The target is an amidohydrolase family protein from Pseudomonadota, and the sequence shown may be one domain of it.

Target sequence: GIRGIRFNLTRPGGAGAELIKPLAERVAGLGWHVQIHMTAEGILENLPKISGLPTDLVIDHMGRIPGDMGTAHAAYAAILGLIDAGNTWVKLSGVYHESTVGPPSYSDRAAVGAAFAQAAPERMLWGSDWPHPTASRGEVPMPDDAAMMDLFASWVPRQRDRKRILVDNPAALYGF

Starting design, a 72-residue minibinder: GAVLLEIDQDPEDPRQLRLLPRLPREIRERIFGDDPDILDRAERFVSFIFAVEGDPADYANADYDEDELLRR

The predicted pose of the binder on its target:
């Protein structure tokens, strides 16, 4: 069944962000969460529209923080502030978004992922952007699972945190 | 057990599932009311996150049964 609604708000002009709070209020009684895909600049510009939601909030693709700015970008601190408010989760995904280093390492963006996982492992979710669905309890490997798990382990070196991110956090958010 | 499947219904993806017309009437009314302007605007920016039960391998190629996705 449905567990949430996702807003894709990366287009210039910012149209649609005004729908976030009204729709979050309408779905809160269903137990659904809200997920947003914005650029880092979009998050900063729309921070009042995504603060204080009556639902859980999931930030897709690590807020698309540019790799060349990393944790020095103001959106990093803003997202940590949303996490501290108690309803916000960050999806460790989309490593290719705004990577200056690029493949195969994406090390600039990977450093952002590692920083989020170190700062708030209890609020992180793992996912790939393309083409693989996120699995919270997979017993069958997805294509390229070994490479994705190696990448994930490089971001999150502690097994306890990896279990939390892959198992406990999705269970808490999605009601498993 | 349960398998979390996050299906991104990107409005610009030609493979996007068309689930808004198929939502149960009470859910559609709760989210959008009777306001067609909100519904039309939401179709441009909003998609749904699903949880399904089953084998993750059955979903690996993004091959989804829409009726299963709408099941409670």
């Amino acid at each position: 069944g449905i567990r949430g609604i996702r807003f894709n708000l990366t287009r210039p002009g910012g149209a649609g962000a005004e729908l976030i709070k009204p729709l979050a209020e309408r779905v809160a009684g269903l137990g659904w969460h809200v997920q947003i895909h914005m650029t880092a600049e979009g998050i900063l510009e729309n921070l009042p529209k995504i603060s204080g939601l009556p639902t859980d909030l999931v930030i897709d693709h690590m807020g698309r923080i540019p790799g060349d700015m990393g944790t020095a970008h103001a959106a990093y601190a803003a997202i940590l502030g949303l996490i501290d408010a108690g309803n916000t989760w960050v999806k460790l995904s989309g490593v290719y978004h705004e990577s200056t280093v690029g493949p195969p390492s994406y090390s600039d963006r990977a450093a952002v992922g590692a920083a989020f996982a170190q700062a708030a492992p209890e609020r992180m979710l793992w996912g790939s952007d393309w083409p693989h669905p996120t699995a919270s309890r997979g017993e069958v490997p997805m294509p390229d699972d070994a490479a994705m798990m190696d990448l994930f382990a490089s971001w999150v070196p502690r097994q306890r945190d990896r279990k939390r991110i892959l198992v406990d956090n999705p269970a808490a958010l999605y009601g498993f | 057990g349960a398998v979390l499947l996050e299906i991104d219904q990107d409005p610009e993806d030609p493979r996007q599932l068309r689930l808004l017309p198929r939502l149960p009437r009470e859910i559609r009314e709760r989210i959008f009311g009777d306001d067609p302007d909100i519904l039309d605007r939401a179709e441009r920016f909003v998609s749904f996150i699903f949880a399904v039960e089953g084998d993750p391998a059955d979903y690996a190629n993004a091959d989804y049964d829409e009726d299963e996705l709408l099941r409670r």

The effects described here, like the structures, come from a prediction model rather than from measurement, and real binding may differ.

Trial 1 combined three mutations in the starting design: I27S in helix 1, F50M in strand 3 and L69Q in helix 4. The triple variant was predicted to bind worse, so the starting design remained the current lead. In that design, I27 packed against the target's W32 and F50 against its I2, while L69 sat at the edge of G1 and I2. The model did not settle on a placement for the variant, so its new contacts cannot be read. Two of the swaps put polar side chains where greasy ones had faced a largely nonpolar patch, which may have contributed, but the trial cannot separate the three.

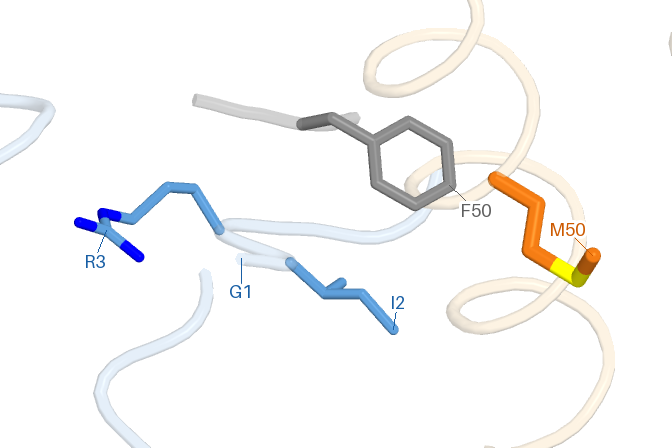
F50M on the binder, with the variant laid onto the earlier design's pose, the old side chain in gray, the new one in orange and target residues G1, I2 and R3 in blue. In every panel, a dashed line is a polar contact in that particular model; a bond that most other predictions lack is treated as absent in the text.

Trial 2 made a single mutation, R30H, in helix 1. Predicted binding was unchanged, and the mutation was not carried forward. The arginine had reached the backbone of the target's R26 with a hydrogen bond and lain against G29 and L30. Histidine kept the hydrogen bond but lost the packing, and the binder's I27 also let go of the target's W32. Histidine is shorter than arginine, which probably explains the lost packing; keeping the polar contact may have been enough to hold the prediction level.

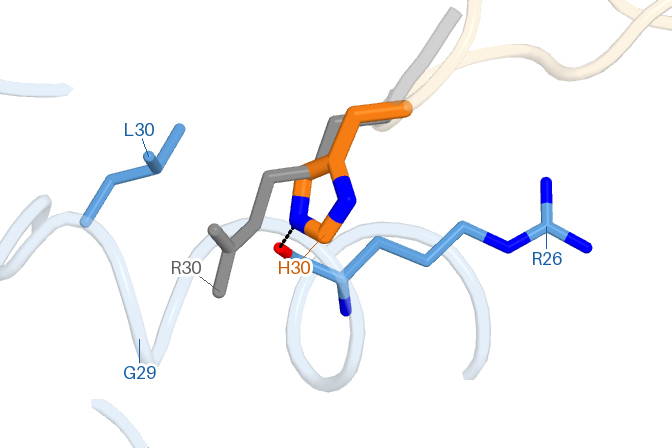
R30H on the binder, near target residues R26, G29 and L30.

Trial 3 tested A51Y, in strand 3. It was predicted to improve binding, and Y51 became part of the current lead. Alanine had paired backbone to backbone with the target's G1 and touched R3 and F176. Tyrosine still packed on R3 and F176, but the pairing with G1 was gone. The whole pose shifted: the binder's F32 gained contact with the target's I5 and its L69 paired with I2 through the backbone, while A2, L4 and I27 lost their contacts. A large aromatic side chain can cover more surface than alanine, a likely advantage here, though the shift makes the gain hard to pin to one contact.

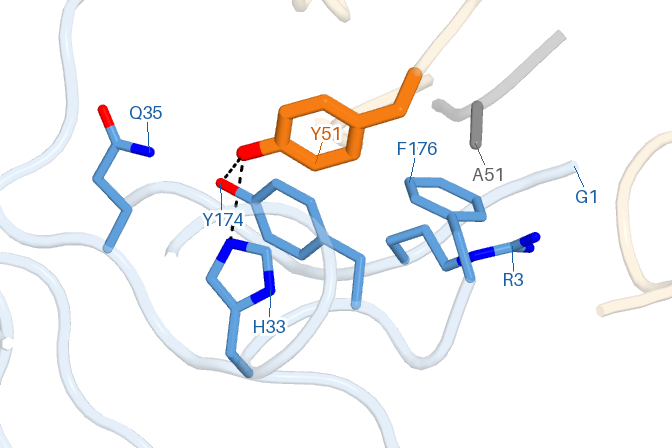
A51Y on the binder, near target residues G1, R3, H33, Q35, Y174 and F176.

Trial 4 brought together I7L in strand 1, P21V in strand 2 and F32L in helix 1. The combination was a better predicted binder, and all three mutations were carried forward. Position 7 had made no steady contact; as leucine, it packed on the target's W130 and paired with it through the backbone. Position 21 touched nothing steadily before or after. At position 32, leucine kept the contact with the target's L23 but gave up the one with I5 and a backbone hydrogen bond to R26. The pose moved again, bringing the binder's L20 onto R6 and its R18 close to the like-charged K91. The new contact at W130 is a plausible source of the gain, but the three mutations were never tested apart.

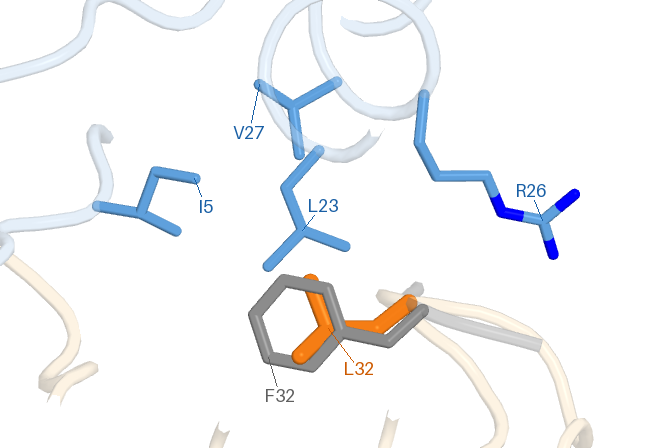
F32L on the binder, near target residues I5, L23, R26 and V27.

Trial 5 changed L7F and D8Y in strand 1 and R72D at the chain's end. Predicted affinity fell, and the current lead stood. F7 still packed on the target's W130 but no longer paired with its backbone. D8 had made hydrogen bonds to S128, both to its side chain and to its backbone; Y8 lay against D129 and W130 instead. At position 72, the backbone hydrogen bonds to G1 and R3 disappeared. The likeliest reason is this loss of polar contacts at both ends of the interface, though no single mutation can be blamed.

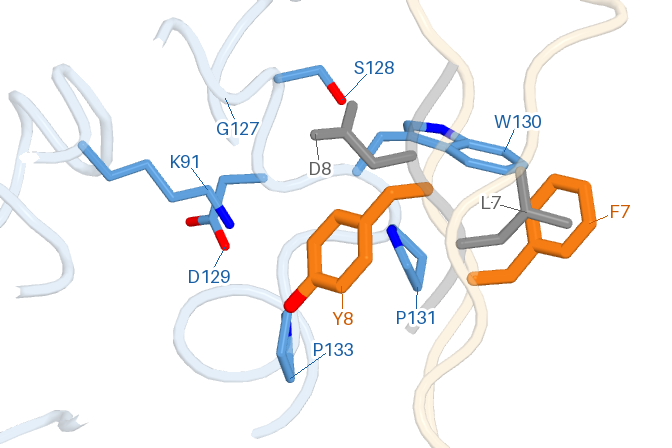
L7F and D8Y on the binder, near target residues K91, G127, S128, D129, W130, P131 and P133.

Trial 6 paired G33D, in a loop, with F50Q in strand 3 and R72Y at the chain's end. The result was predicted to bind much worse, and none of it was kept. Position 33 stayed at the fringe of the target's R26, although the neighboring D34 gained a salt bridge with that arginine. Q50 moved from R3 to G1 and I2, and Y72 lost the backbone hydrogen bonds to G1 and R3. The pose shifted too. A polar glutamine beside I2 is a doubtful match, but the shared loss belongs to the set.

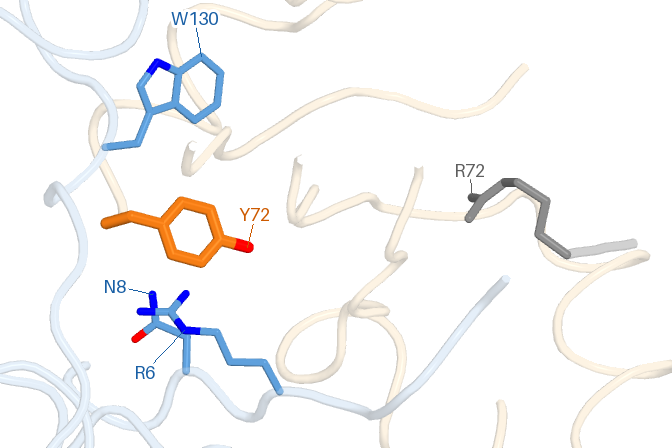
R72Y on the binder, with the old binder laid onto the new pose, near target residues R6, N8 and W130.

Trial 7 took position 50 alone, with F50I. Predicted affinity neither rose nor fell, and phenylalanine stayed in the current lead. F50 had packed on the target's R3; I50 packed on G1 and I2. One nonpolar side chain replaced another, which may be why the change of neighbors cost nothing.

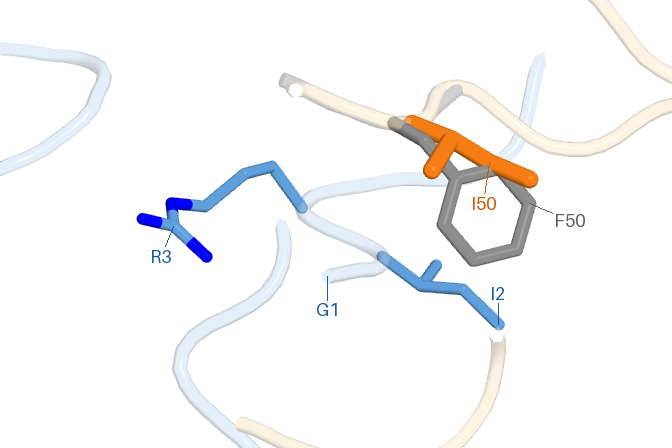
F50I on the binder, near target residues G1, I2 and R3.

Trial 8 joined I31M and L32W in helix 1 with I49L in strand 3. Predicted binding was about the same, so the current lead was left as it was. M31 kept its packing on the target's W32 but lost a backbone hydrogen bond to R26. W32 of the binder, far larger than leucine, spread over I5, L23, R26 and V27, and its own backbone bonded to R26. L49 kept pairing with G4 and added a pairing with R3. The longer contact list did not bring a better prediction, and the contacts do not show why.

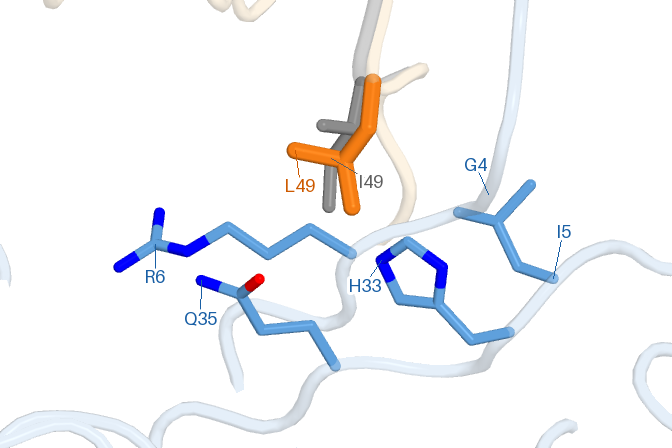
I49L on the binder, near target residues G4, I5, R6, H33 and Q35.

Trial 9 introduced R18Y in strand 2 with V46L and I49V in strand 3. This was a poorer predicted binder, and the current lead did not change. Y18 left the neighborhood of the target's K91 and packed on Y174 and F176. L46 kept the contacts of V46 with I5 and F7. V49 gained a backbone pairing with R3 and touched H33, but lost the packing on R6 and Q35. Elsewhere, the binder's Y51 lost its packing on and hydrogen bond to Y174. Valine is smaller than isoleucine, so thinner coverage by strand 3 may have played a part.

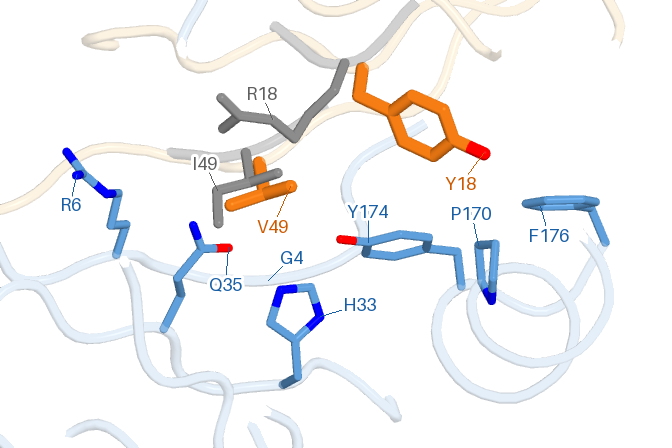
R18Y and I49V on the binder, near target residues G4, R6, H33, Q35, P170, Y174 and F176.

Trial 10 tried F50M on its own. Predicted binding was unchanged, and F50 was retained. Like isoleucine before it, methionine packed on the target's G1 and I2 rather than R3. The result suggests that this position tolerates different nonpolar side chains. It also makes F50M an unlikely main cause of the loss in trial 1, although the surrounding design had changed since then.

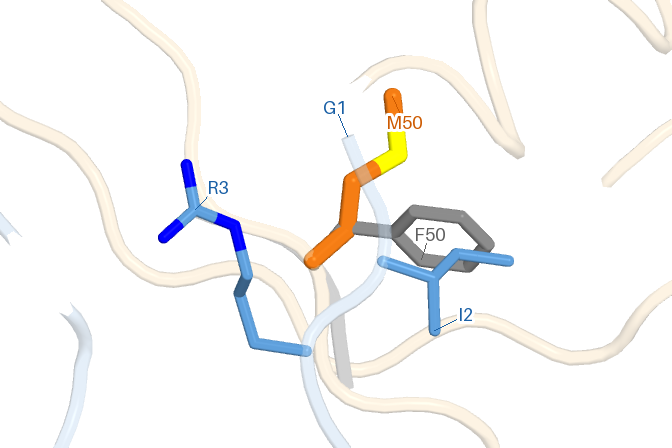
F50M on the binder, near target residues G1, I2 and R3.

Trial 11 made one mutation, I49T, in strand 3. It was predicted to impair binding severely, and I49 stayed. Threonine kept the backbone pairing with the target's G4, gained one with R3 and touched H33, but lost the packing on R6 and Q35. The binder's Y51 also lost its hydrogen bond to Y174. Threonine is smaller and more polar than isoleucine, a poor exchange for a side chain whose work here is mostly packing.

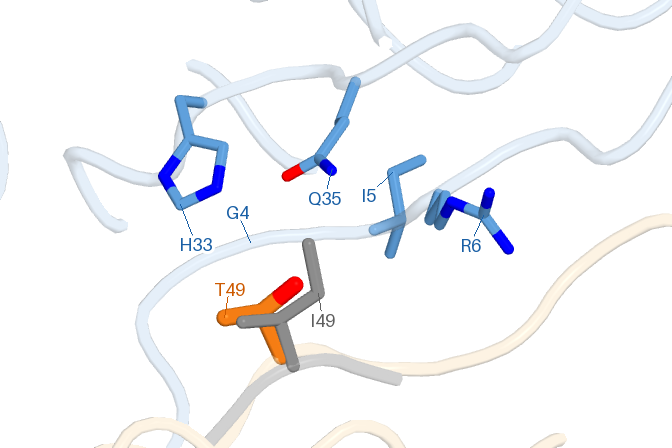
I49T on the binder, near target residues G4, I5, R6, H33 and Q35.

Trial 12 put D8N in strand 1 together with R30W in helix 1 and L69I in helix 4. Predicted affinity fell sharply, leaving the current lead in place. N8 gave up both hydrogen bonds to the target's S128 and made one to the backbone of W130. W30 only grazed R26, where arginine had made no steady contact. I69 lost the backbone hydrogen bond that L69 had made to R3. Fewer polar contacts may account for some of the drop, but its size is not explained.

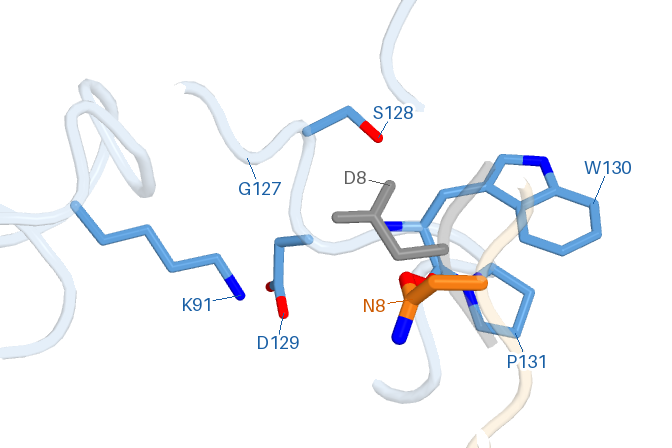
D8N on the binder, near target residues K91, G127, S128, D129, W130 and P131.

Trial 13 changed E12L in a loop and I49L and Y51I in strand 3. The variant was predicted to bind worse and was set aside. L12 packed more fully on the target's L166 and V167, and I51 regained backbone pairing with G1. Against that, Y51's hydrogen bond to Y174 was lost, and L49 no longer packed on R6 or Q35. Isoleucine cannot replace the tyrosine's hydroxyl, one possible reason for the loss. More greasy contact at position 12 did not rescue the set.

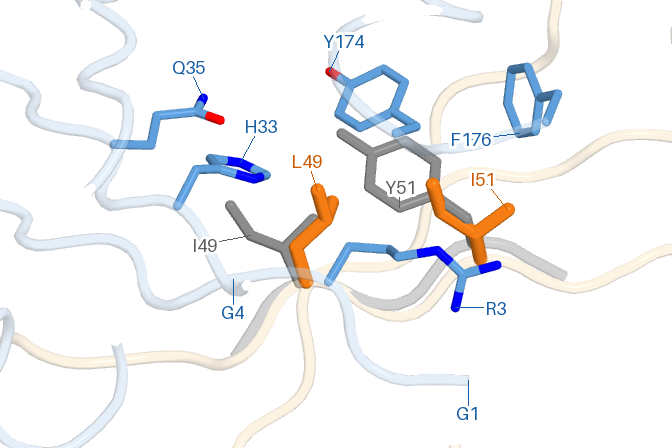
I49L and Y51I on the binder, near target residues G1, R3, G4, H33, Q35, Y174 and F176.

Trial 14 combined L7I in strand 1, F45D in helix 2 and Y51D in strand 3. Predicted binding was reduced, and the current lead held. I7 packed on the target's W130 and P131 but lost its backbone pairing. D45 kept the backbone pairing with N8 and the contact with L9, but not the packing on A15 and G16. D51 formed a salt bridge with R3 while losing contact with I2 and Y174. The lost nonpolar coverage may have outweighed the new charge pair, but the trial does not say which mutation mattered most.

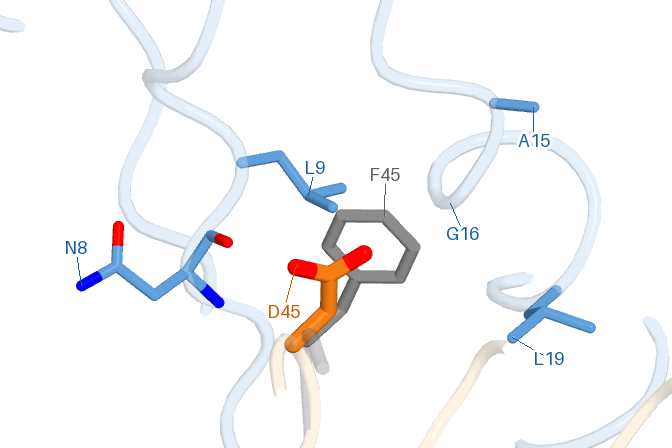
F45D on the binder, near target residues N8, L9, A15, G16 and L19.

Trial 15 isolated R18E, in strand 2. It was a poorer predicted binder, so arginine remained. This is a surprise on charge alone: R18 had sat near the like-charged K91 of the target, whereas E18 formed a salt bridge with that lysine and a hydrogen bond to Y174. The listed contacts do not explain the drop.

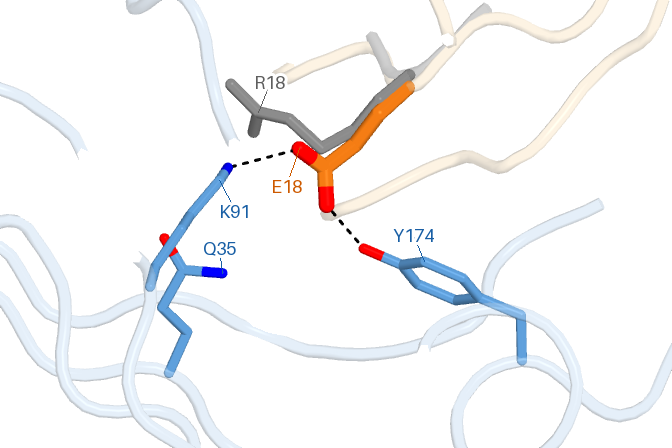
R18E on the binder, near target residues Q35, K91 and Y174.

Trial 16 grouped L5M in strand 1 with P11K and E12L in the following loop. The trio was predicted to impair binding badly, and nothing was carried forward. P11 had packed on the target's W126 and M149, while L5 and E12 had made only marginal contact. No reliable placement emerged for the variant, so its contacts cannot be compared. Replacing proline with a charged lysine beside W126 and M149 is a plausible problem, but not an isolated one.

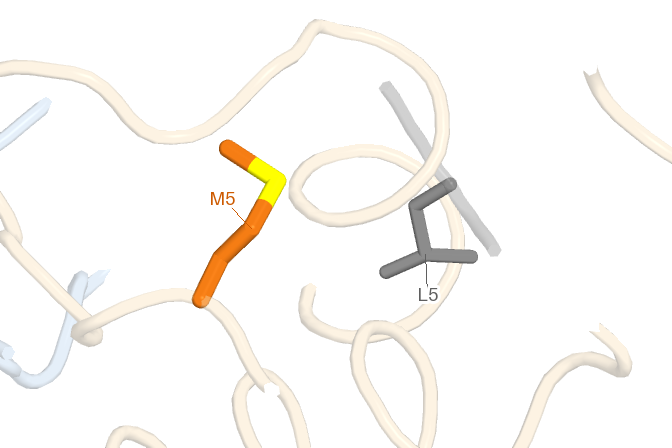
L5M on the binder, with the variant laid onto the earlier design's pose and no target residue close enough to be drawn.

Trial 17 combined D10N in a loop, F45D in helix 2 and L70F in helix 4. Predicted binding was greatly improved, and all three mutations entered the current lead. N10 made a hydrogen bond to the backbone of the target's L166, which D10 had only brushed. D45 kept its backbone pairing with N8, and its side chain now bonded to the backbone of A15. F70 lost a backbone hydrogen bond to R3 and barely met W32. R18 gained hydrogen bonds to Y174 and the backbone of W126, while Y51 lost its own to Y174. The new polar contacts at positions 10 and 45 are a reasonable explanation, but the credit remains shared.

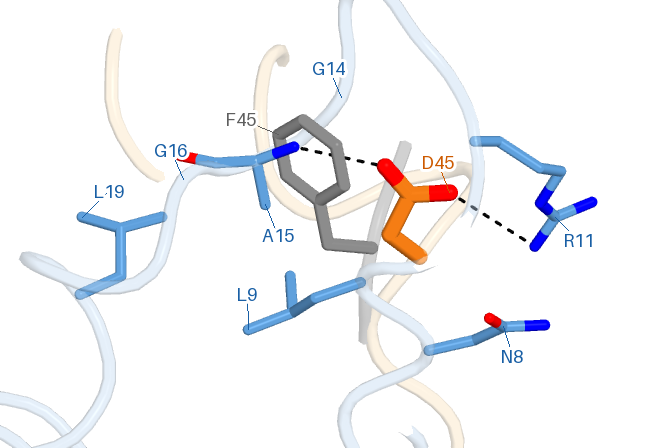
F45D on the binder, near target residues N8, L9, R11, G14, A15, G16 and L19.

The overall best was the design from trial 17, predicted to bind far better than the starting design. It carries I7L, D10N, P21V, F32L, F45D, A51Y and L70F.

Final design: GAVLLELDQNPEDPRQLRLLVRLPREIRERILGDDPDILDRAERDVSFIFYVEGDPADYANADYDEDELFRR

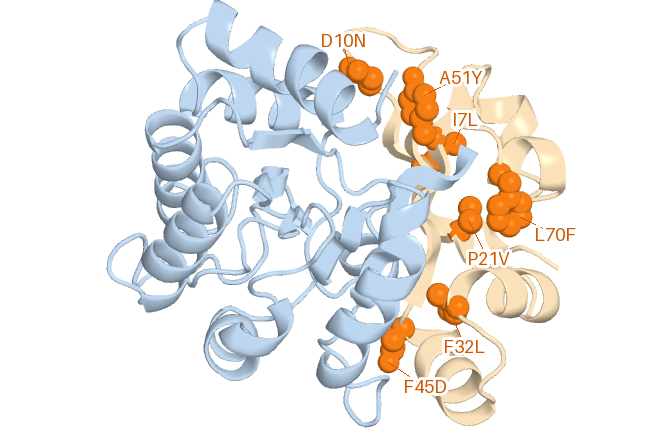
The whole final complex, with the target in pale blue, the binder in pale orange and the side chains that differ from the start as orange spheres.

For this target, the predictions favor a binder that lines its third strand up with the target's edge strand, residues G1 to N8, and fills the space around it with well-fitted nonpolar side chains. Binder positions 47, 49 and 51 supply much of the backbone pairing. Position 49 wants isoleucine: threonine alone was strongly unfavorable, valine appeared only in a losing set, and leucine never brought a gain. Position 50 is more forgiving, with phenylalanine, isoleucine and methionine predicted to be about equal; glutamine was seen only in a losing combination. Tyrosine is favored over alanine at 51, while isoleucine and aspartate there came only in sets that lost.

At the other end, leucine at 7 and proline at 11 offer nonpolar contact to W130 and to W126 and M149. Aspartate at 8 can bond to S128, and both sets that replaced it lost. Asparagine at 10 and aspartate at 45 can reach the target's backbone, but their benefit was seen only together with L70F, and F45D also appeared in a losing set. Arginine at 41 suits E18. Arginine at 18 is worth keeping, since the isolated change to glutamate did worse despite pairing with K91.

What to avoid, then, is polar or undersized side chains where strand 3 packs, and trust in a new salt bridge or a longer contact list as proof of a better binder. One loose end remains: the binder's E6 lies near the target's D129, a like-charged pair that no trial addressed.